# Designing an antibody against a PCP reductase family protein

A phenylalanine sits in a helix of the target, ringed by antibody side chains. Around it lie prolines, methionines and a second phenylalanine, with arginines and an aspartate adding charge. The target is a PCP reductase family protein from an Omnitrophica bacterium, possibly just one domain of it.

Target sequence: MTDSPKVNADFPWDSDAAAKFQEMLRRMPVFARPMAERPVARKAEQLAVAGGQSAVSVRYLIDAFFEVTPFGFHGPMMTDMEAVGLDYRSFGHPRDYTRG

The binder is an antibody Fv, made of the variable domains of a heavy chain (HC) and a light chain (LC).

Starting design: VH: QVQLVQSGAEVKKPGSSVKVSCKASGGNFRLQLFSWVRQAPGQGLEWMGGIIIILDITNYAQKFQGRVTITADESTSTAYMELSSLRSEDTAVYYCARLKFVGGFTLIFAVWGQGTMVTVSS VL: QSVLTQPPSVSGAPGQRVTISCTGGNSNIGADNPVHWYQQLPGAAPKLLIYGNSKRASGVPDRFSGSQSGTSASLAITGLQADDEADYYCQSDPTDPDDDFFGGGTQLTVL

Numbering runs sequentially along each chain, not by an antibody convention. Binder residues carry HC or LC, and all others belong to the target. Every structure and outcome here is computed, not measured. Each variant is compared with the current lead, initially the starting design.

## 1. HC Leu33

Is the variant with HC leucine 33 to phenylalanine a poorer binder than the current lead?

Prediction: Yes, a much poorer one. In CDR-H1, HC Leu33 rests against the target's Phe31 and Phe73. With phenylalanine, no reliable model of the complex emerges. A third aromatic ring might seem a natural partner, but it probably needs more room than these two leave.

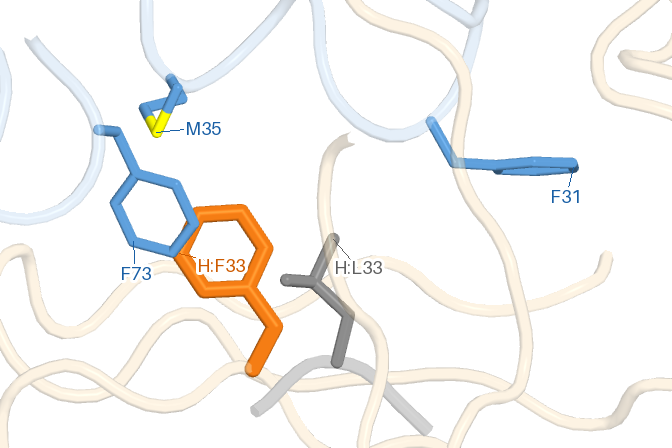
HC leucine 33 to phenylalanine, with the old side chain gray, the new one orange, and target Phe31, Met35 and Phe73 blue. Here and below, any dashes link polar atoms that lie close in one sampled model; a bond that most other predictions lack is treated as absent in the text.

## 2. LC Phe101

If LC phenylalanine 101 to tryptophan were adopted, would it be worth keeping?

Prediction: Not especially; binding barely changes. LC Phe101, in CDR-L3, only grazes Phe31, whereas the larger tryptophan packs against it. Phe31 already has many partners, so another may add little. The current lead stays.

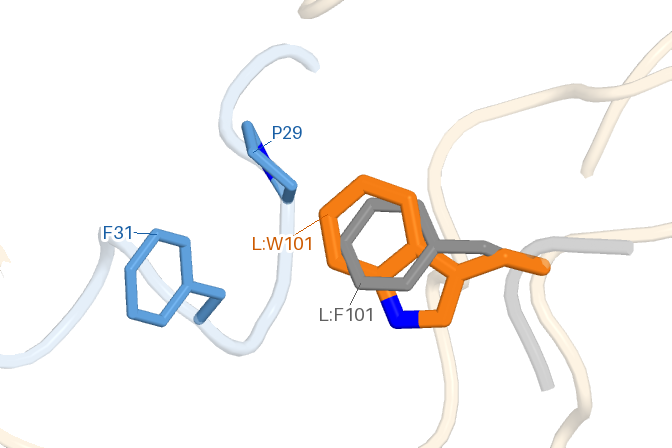
LC phenylalanine 101 to tryptophan, with target Pro29 and Phe31.

## 3. HC Ile51

After HC isoleucine 51 to methionine, does the binder attach better than before?

Prediction: No, about as before. Both side chains make only glancing contact with Phe31 from CDR-H2. Exchanging one hydrophobic residue for another seems to matter little here, and isoleucine stays.

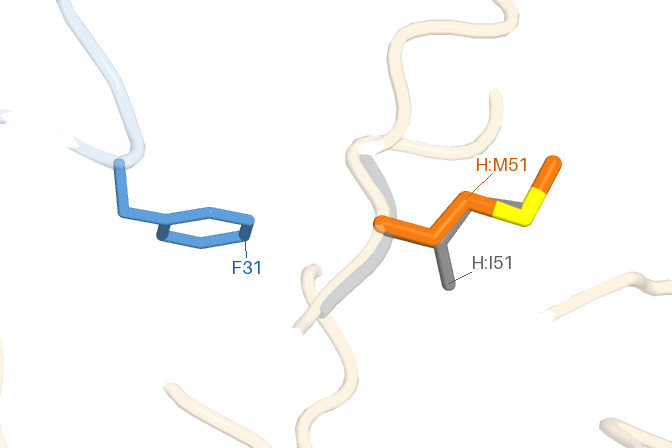
HC isoleucine 51 to methionine, with target Phe31.

## 4. HC Gly103

Does the variant with HC glycine 103 to asparagine outperform the current lead?

Prediction: Yes, it outperforms it and becomes the current lead. HC Gly103, in CDR-H3, brushes Pro76 and Thr79; asparagine brushes Thr79 and Asp80. These faint contacts do not explain the gain. An amide may suit the polar surroundings, or may steady the loop.

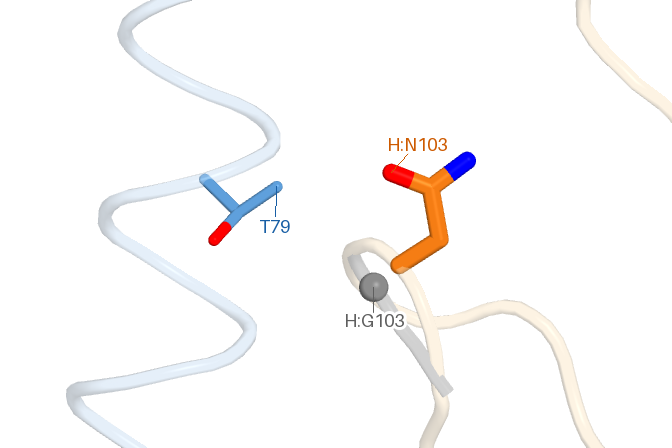
HC glycine 103 to asparagine, with target Thr79.

## 5. HC Phe105

Suppose HC phenylalanine 105 to isoleucine were present. Would the antibody become a poorer binder?

Prediction: Yes, far poorer. From CDR-H3, HC Phe105 nestles against Met28, Met35, Pro76 and Met77, and makes a backbone hydrogen bond with Asp80. The isoleucine variant has no dependable placement on the target. Methionines and prolines pack well around aromatic rings, and a shorter, branched side chain probably cannot fill the same space.

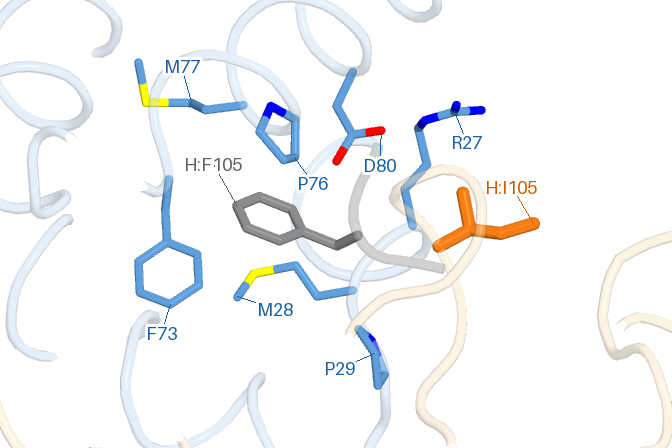
HC phenylalanine 105 to isoleucine, with target residues including Met28, Pro76, Met77 and Asp80.

## 6. LC Asp93

Is the variant with LC aspartate 93 to leucine a poorer binder than the current lead?

Prediction: Yes, by a wide margin. Both residues lie against Pro29 from CDR-L3, so the contacts leave the drop unexplained. Although leucine looks a good match for proline, the loop may need a small polar group here to hold its shape.

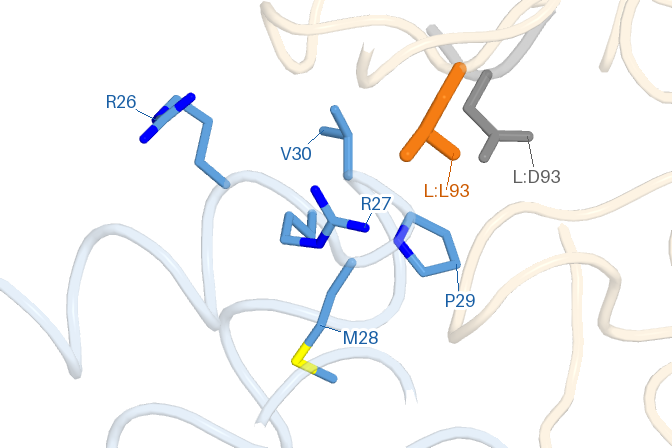
LC aspartate 93 to leucine, with the target stretch from Arg26 to Val30.

## 7. HC Gly104

Would HC glycine 104 to glutamine be worth keeping?

Prediction: No, binding declines sharply. HC Gly104 skims Pro76, Thr79 and Asp80, and with glutamine the complex cannot be modelled with confidence. Glycine takes little space and permits backbone angles that other residues resist. Either property could matter right beside HC Phe105.

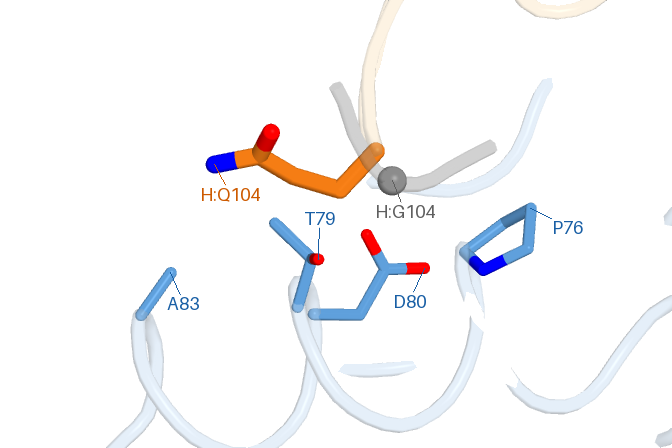
HC glycine 104 to glutamine, with target Pro76, Thr79, Asp80 and Ala83.

## 8. HC Phe34

After HC phenylalanine 34 to leucine, does the binder attach better?

Prediction: No, much as before. Either residue at this CDR-H1 position has only marginal contact with Phe31. Elsewhere, HC Leu31 loses its packing with Gly72, and HC Ile52 with Ala32, apparently at little cost. The edit is not kept.

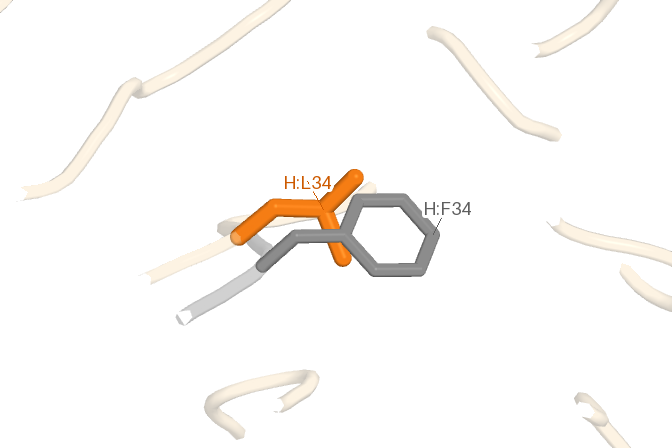
HC phenylalanine 34 to leucine, with no target residue close enough to be drawn.

## 9. HC Gly50

Does the variant with HC glycine 50 to glutamate outperform the current lead?

Prediction: No, it falls far short. HC Gly50 lies in CDR-H2, just within reach of Phe31, and glutamate leaves the binding arrangement uncertain. It likely brings both bulk and an unpaired charge into the space around the ring.

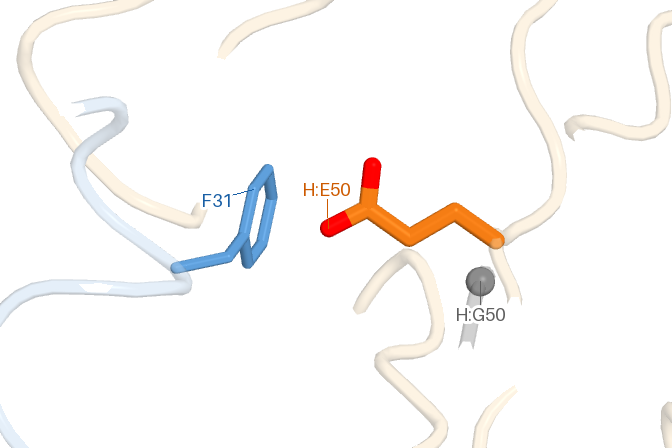
HC glycine 50 to glutamate, with target Phe31.

## 10. HC Asn59

Suppose HC asparagine 59 to isoleucine were present. Would the antibody become a poorer binder?

Prediction: Yes, a poorer one. In the current lead, this CDR-H2 asparagine packs against Phe31 and hydrogen-bonds to its backbone. Isoleucine keeps the packing but cannot make the bond. LC Phe101 gains contact with Phe31, while HC Ile52 loses Phe31 and Ala32, and HC Ile57 loses Pro34. The cost may come from this wider loosening as well as the missing bond.

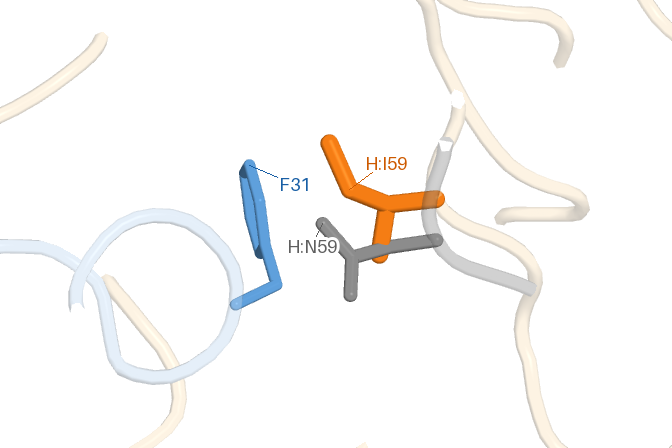
HC asparagine 59 to isoleucine, with target Phe31.

## 11. HC Phe105

Is the variant with HC phenylalanine 105 to glutamine a poorer binder than the current lead?

Prediction: Yes, much poorer. The ring that packs among Met28, Met35, Pro76 and Met77 gives way to a flexible amide, and no trustworthy complex results. Since isoleucine fares badly too, the pocket appears to need size and shape as well as hydrophobicity.

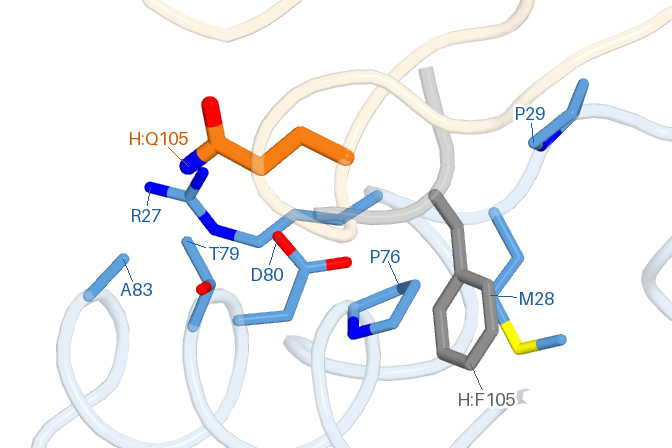
HC phenylalanine 105 to glutamine, laid onto the earlier design's pose, with target residues including Met28, Pro76 and Asp80.

## 12. HC Ile52

If HC isoleucine 52 to glutamate were adopted, would it be worth keeping?

Prediction: No, binding declines steeply. HC Ile52, in CDR-H2, spans Phe31, Ala32 and Phe73; glutamate retains only Phe73. HC Leu33 and HC Ile54 also lose Phe73, and HC Leu31 loses Gly72. A carboxylate is costly to shield from water, and it seems to unsettle the whole hydrophobic cluster.

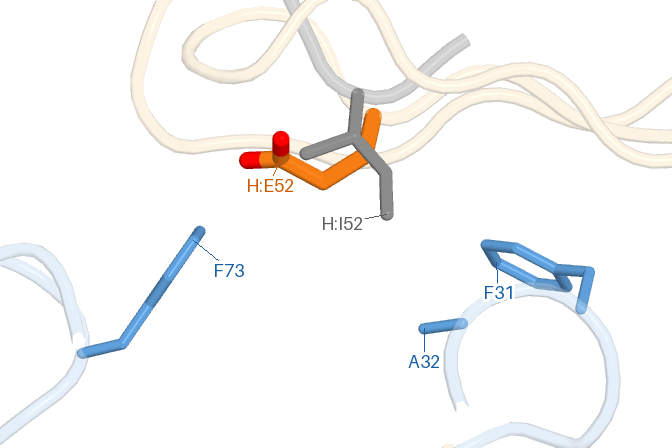
HC isoleucine 52 to glutamate, with target Phe31, Ala32 and Phe73.

## 13. LC Pro97

After LC proline 97 to valine, does the binder attach better?

Prediction: No, about the same. Both small nonpolar residues sit against Val30, suggesting that this CDR-L3 contact does not depend on proline's rigid ring. Proline stays.

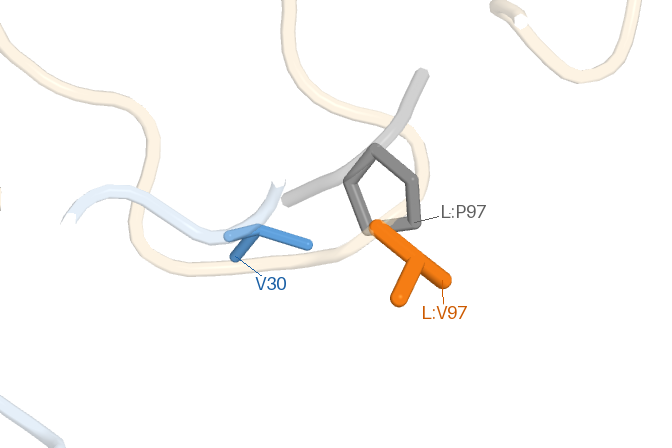
LC proline 97 to valine, with target Val30.

## 14. HC Gly104

Does the variant with HC glycine 104 to asparagine outperform the current lead?

Prediction: No, it underperforms badly. Glycine passes close to Pro76, Thr79 and Asp80, whereas asparagine, like glutamine, yields no convincing pose. Asparagine is the shorter amide and more tolerant of unusual backbone angles, so there may simply be no room for a side chain.

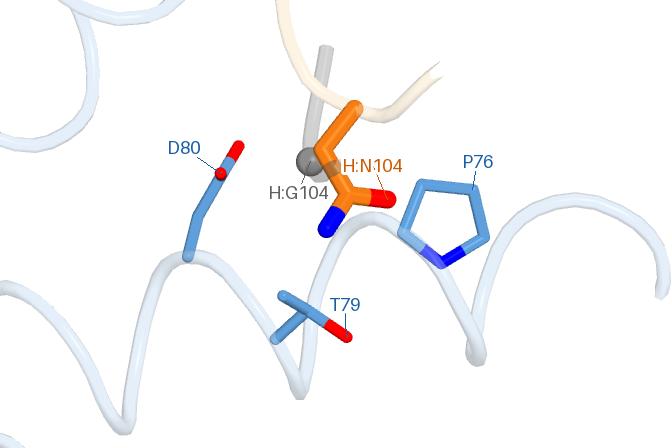
HC glycine 104 to asparagine, with target Pro76, Thr79 and Asp80.

## 15. LC Asp93

Suppose LC aspartate 93 to asparagine were present. Would the antibody become a poorer binder?

Prediction: No, a better one, and it becomes the current lead. Asparagine keeps the contact with Pro29. LC Thr95 gains a backbone hydrogen bond with Arg33, while HC Asn59 loses its bond to the Phe31 backbone. Taken with the leucine result, this suggests that the position favors a small polar residue, preferably uncharged.

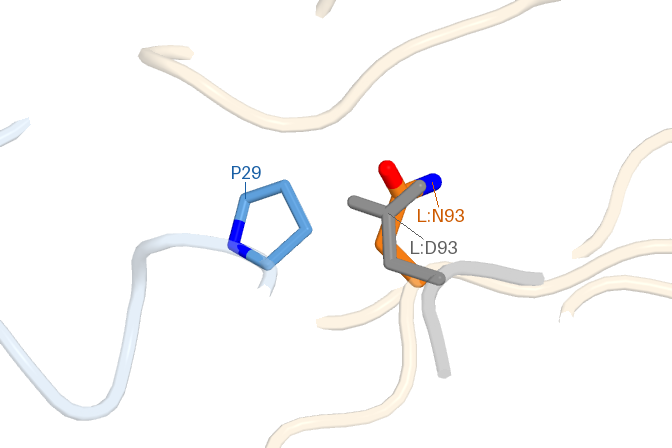
LC aspartate 93 to asparagine, with target Pro29.

## 16. HC Thr106

Is the variant with HC threonine 106 to arginine a poorer binder than the current lead?

Prediction: No, it is a better binder and takes over as the current lead. HC Thr106, in CDR-H3, hardly reaches Arg27 and Pro29. Arginine forms a salt bridge with Asp80, packs along Arg27 and hydrogen-bonds to its backbone. These gains apparently outweigh both the like charge of Arg27 and two lost contacts, LC Asn93 with Pro29 and LC Pro97 with Val30.

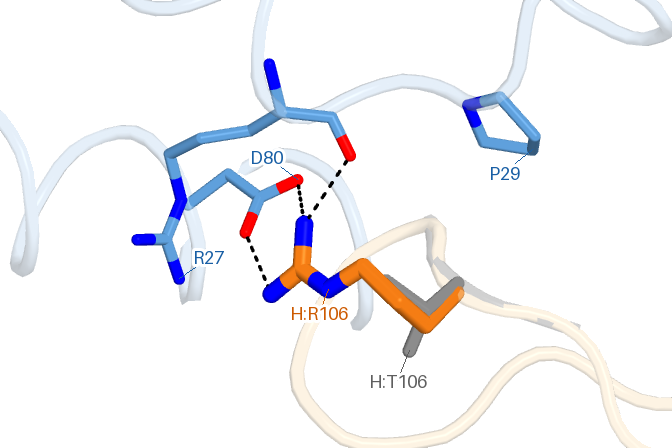
HC threonine 106 to arginine, with target Arg27, Pro29 and Asp80.

## 17. HC Leu107

Would HC leucine 107 to asparagine be worth keeping?

Prediction: No, binding declines greatly. HC Leu107 covers Pro29 and Phe31 from CDR-H3, and asparagine leaves the complex poorly defined. The two residues are similar in outline, so the likely problem is an amide facing nonpolar rings that offer it no good hydrogen-bond partner.

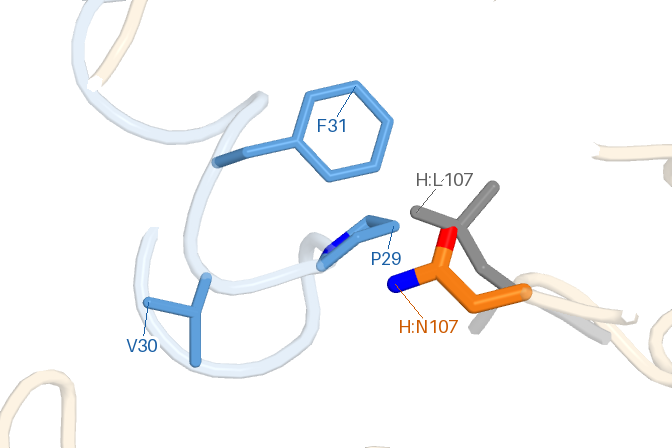
HC leucine 107 to asparagine, with target Pro29, Val30 and Phe31.

## What this target wants

The best design carries HC glycine 103 to asparagine, LC aspartate 93 to asparagine and HC threonine 106 to arginine. It is predicted to bind far better than the starting design, with a confidently modelled interface.

Final design: VH: QVQLVQSGAEVKKPGSSVKVSCKASGGNFRLQLFSWVRQAPGQGLEWMGGIIIILDITNYAQKFQGRVTITADESTSTAYMELSSLRSEDTAVYYCARLKFVNGFRLIFAVWGQGTMVTVSS VL: QSVLTQPPSVSGAPGQRVTISCTGGNSNIGADNPVHWYQQLPGAAPKLLIYGNSKRASGVPDRFSGSQSGTSASLAITGLQADDEADYYCQSNPTDPDDDFFGGGTQLTVL

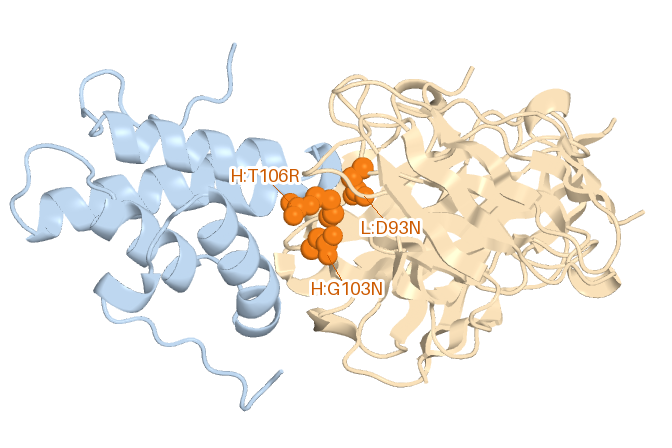
The whole final complex, target pale blue and binder pale orange, with side chains that differ from the start as orange spheres.

The predictions favor a closely fitted hydrophobic center. HC Leu33, HC Ile52 and HC Leu107 supply aliphatic packing around the target's Phe31 and Phe73, while HC Phe105 sets an aromatic ring among Met28, Met35, Pro76 and Met77. HC Trp47, Ile54, Leu55, Ile57, Leu99 and Phe101 extend this surface, though no variant tests them.

Around that center, the predictions favor well-placed polar groups: asparagine at HC 59, HC 103 and LC 93, and arginine at HC 106 to link Asp80 with the Arg27 backbone. LC Asp32, also untested, pairs with the charge of Arg27.

They favor keeping glycine at HC 50 and HC 104, so a faint contact should not be read as spare room. The edits they disfavor add bulk at HC 33, remove the ring at HC 105, put charged or polar groups into the hydrophobic center, or replace the polar residues at HC 59 and LC 93 with hydrophobic ones.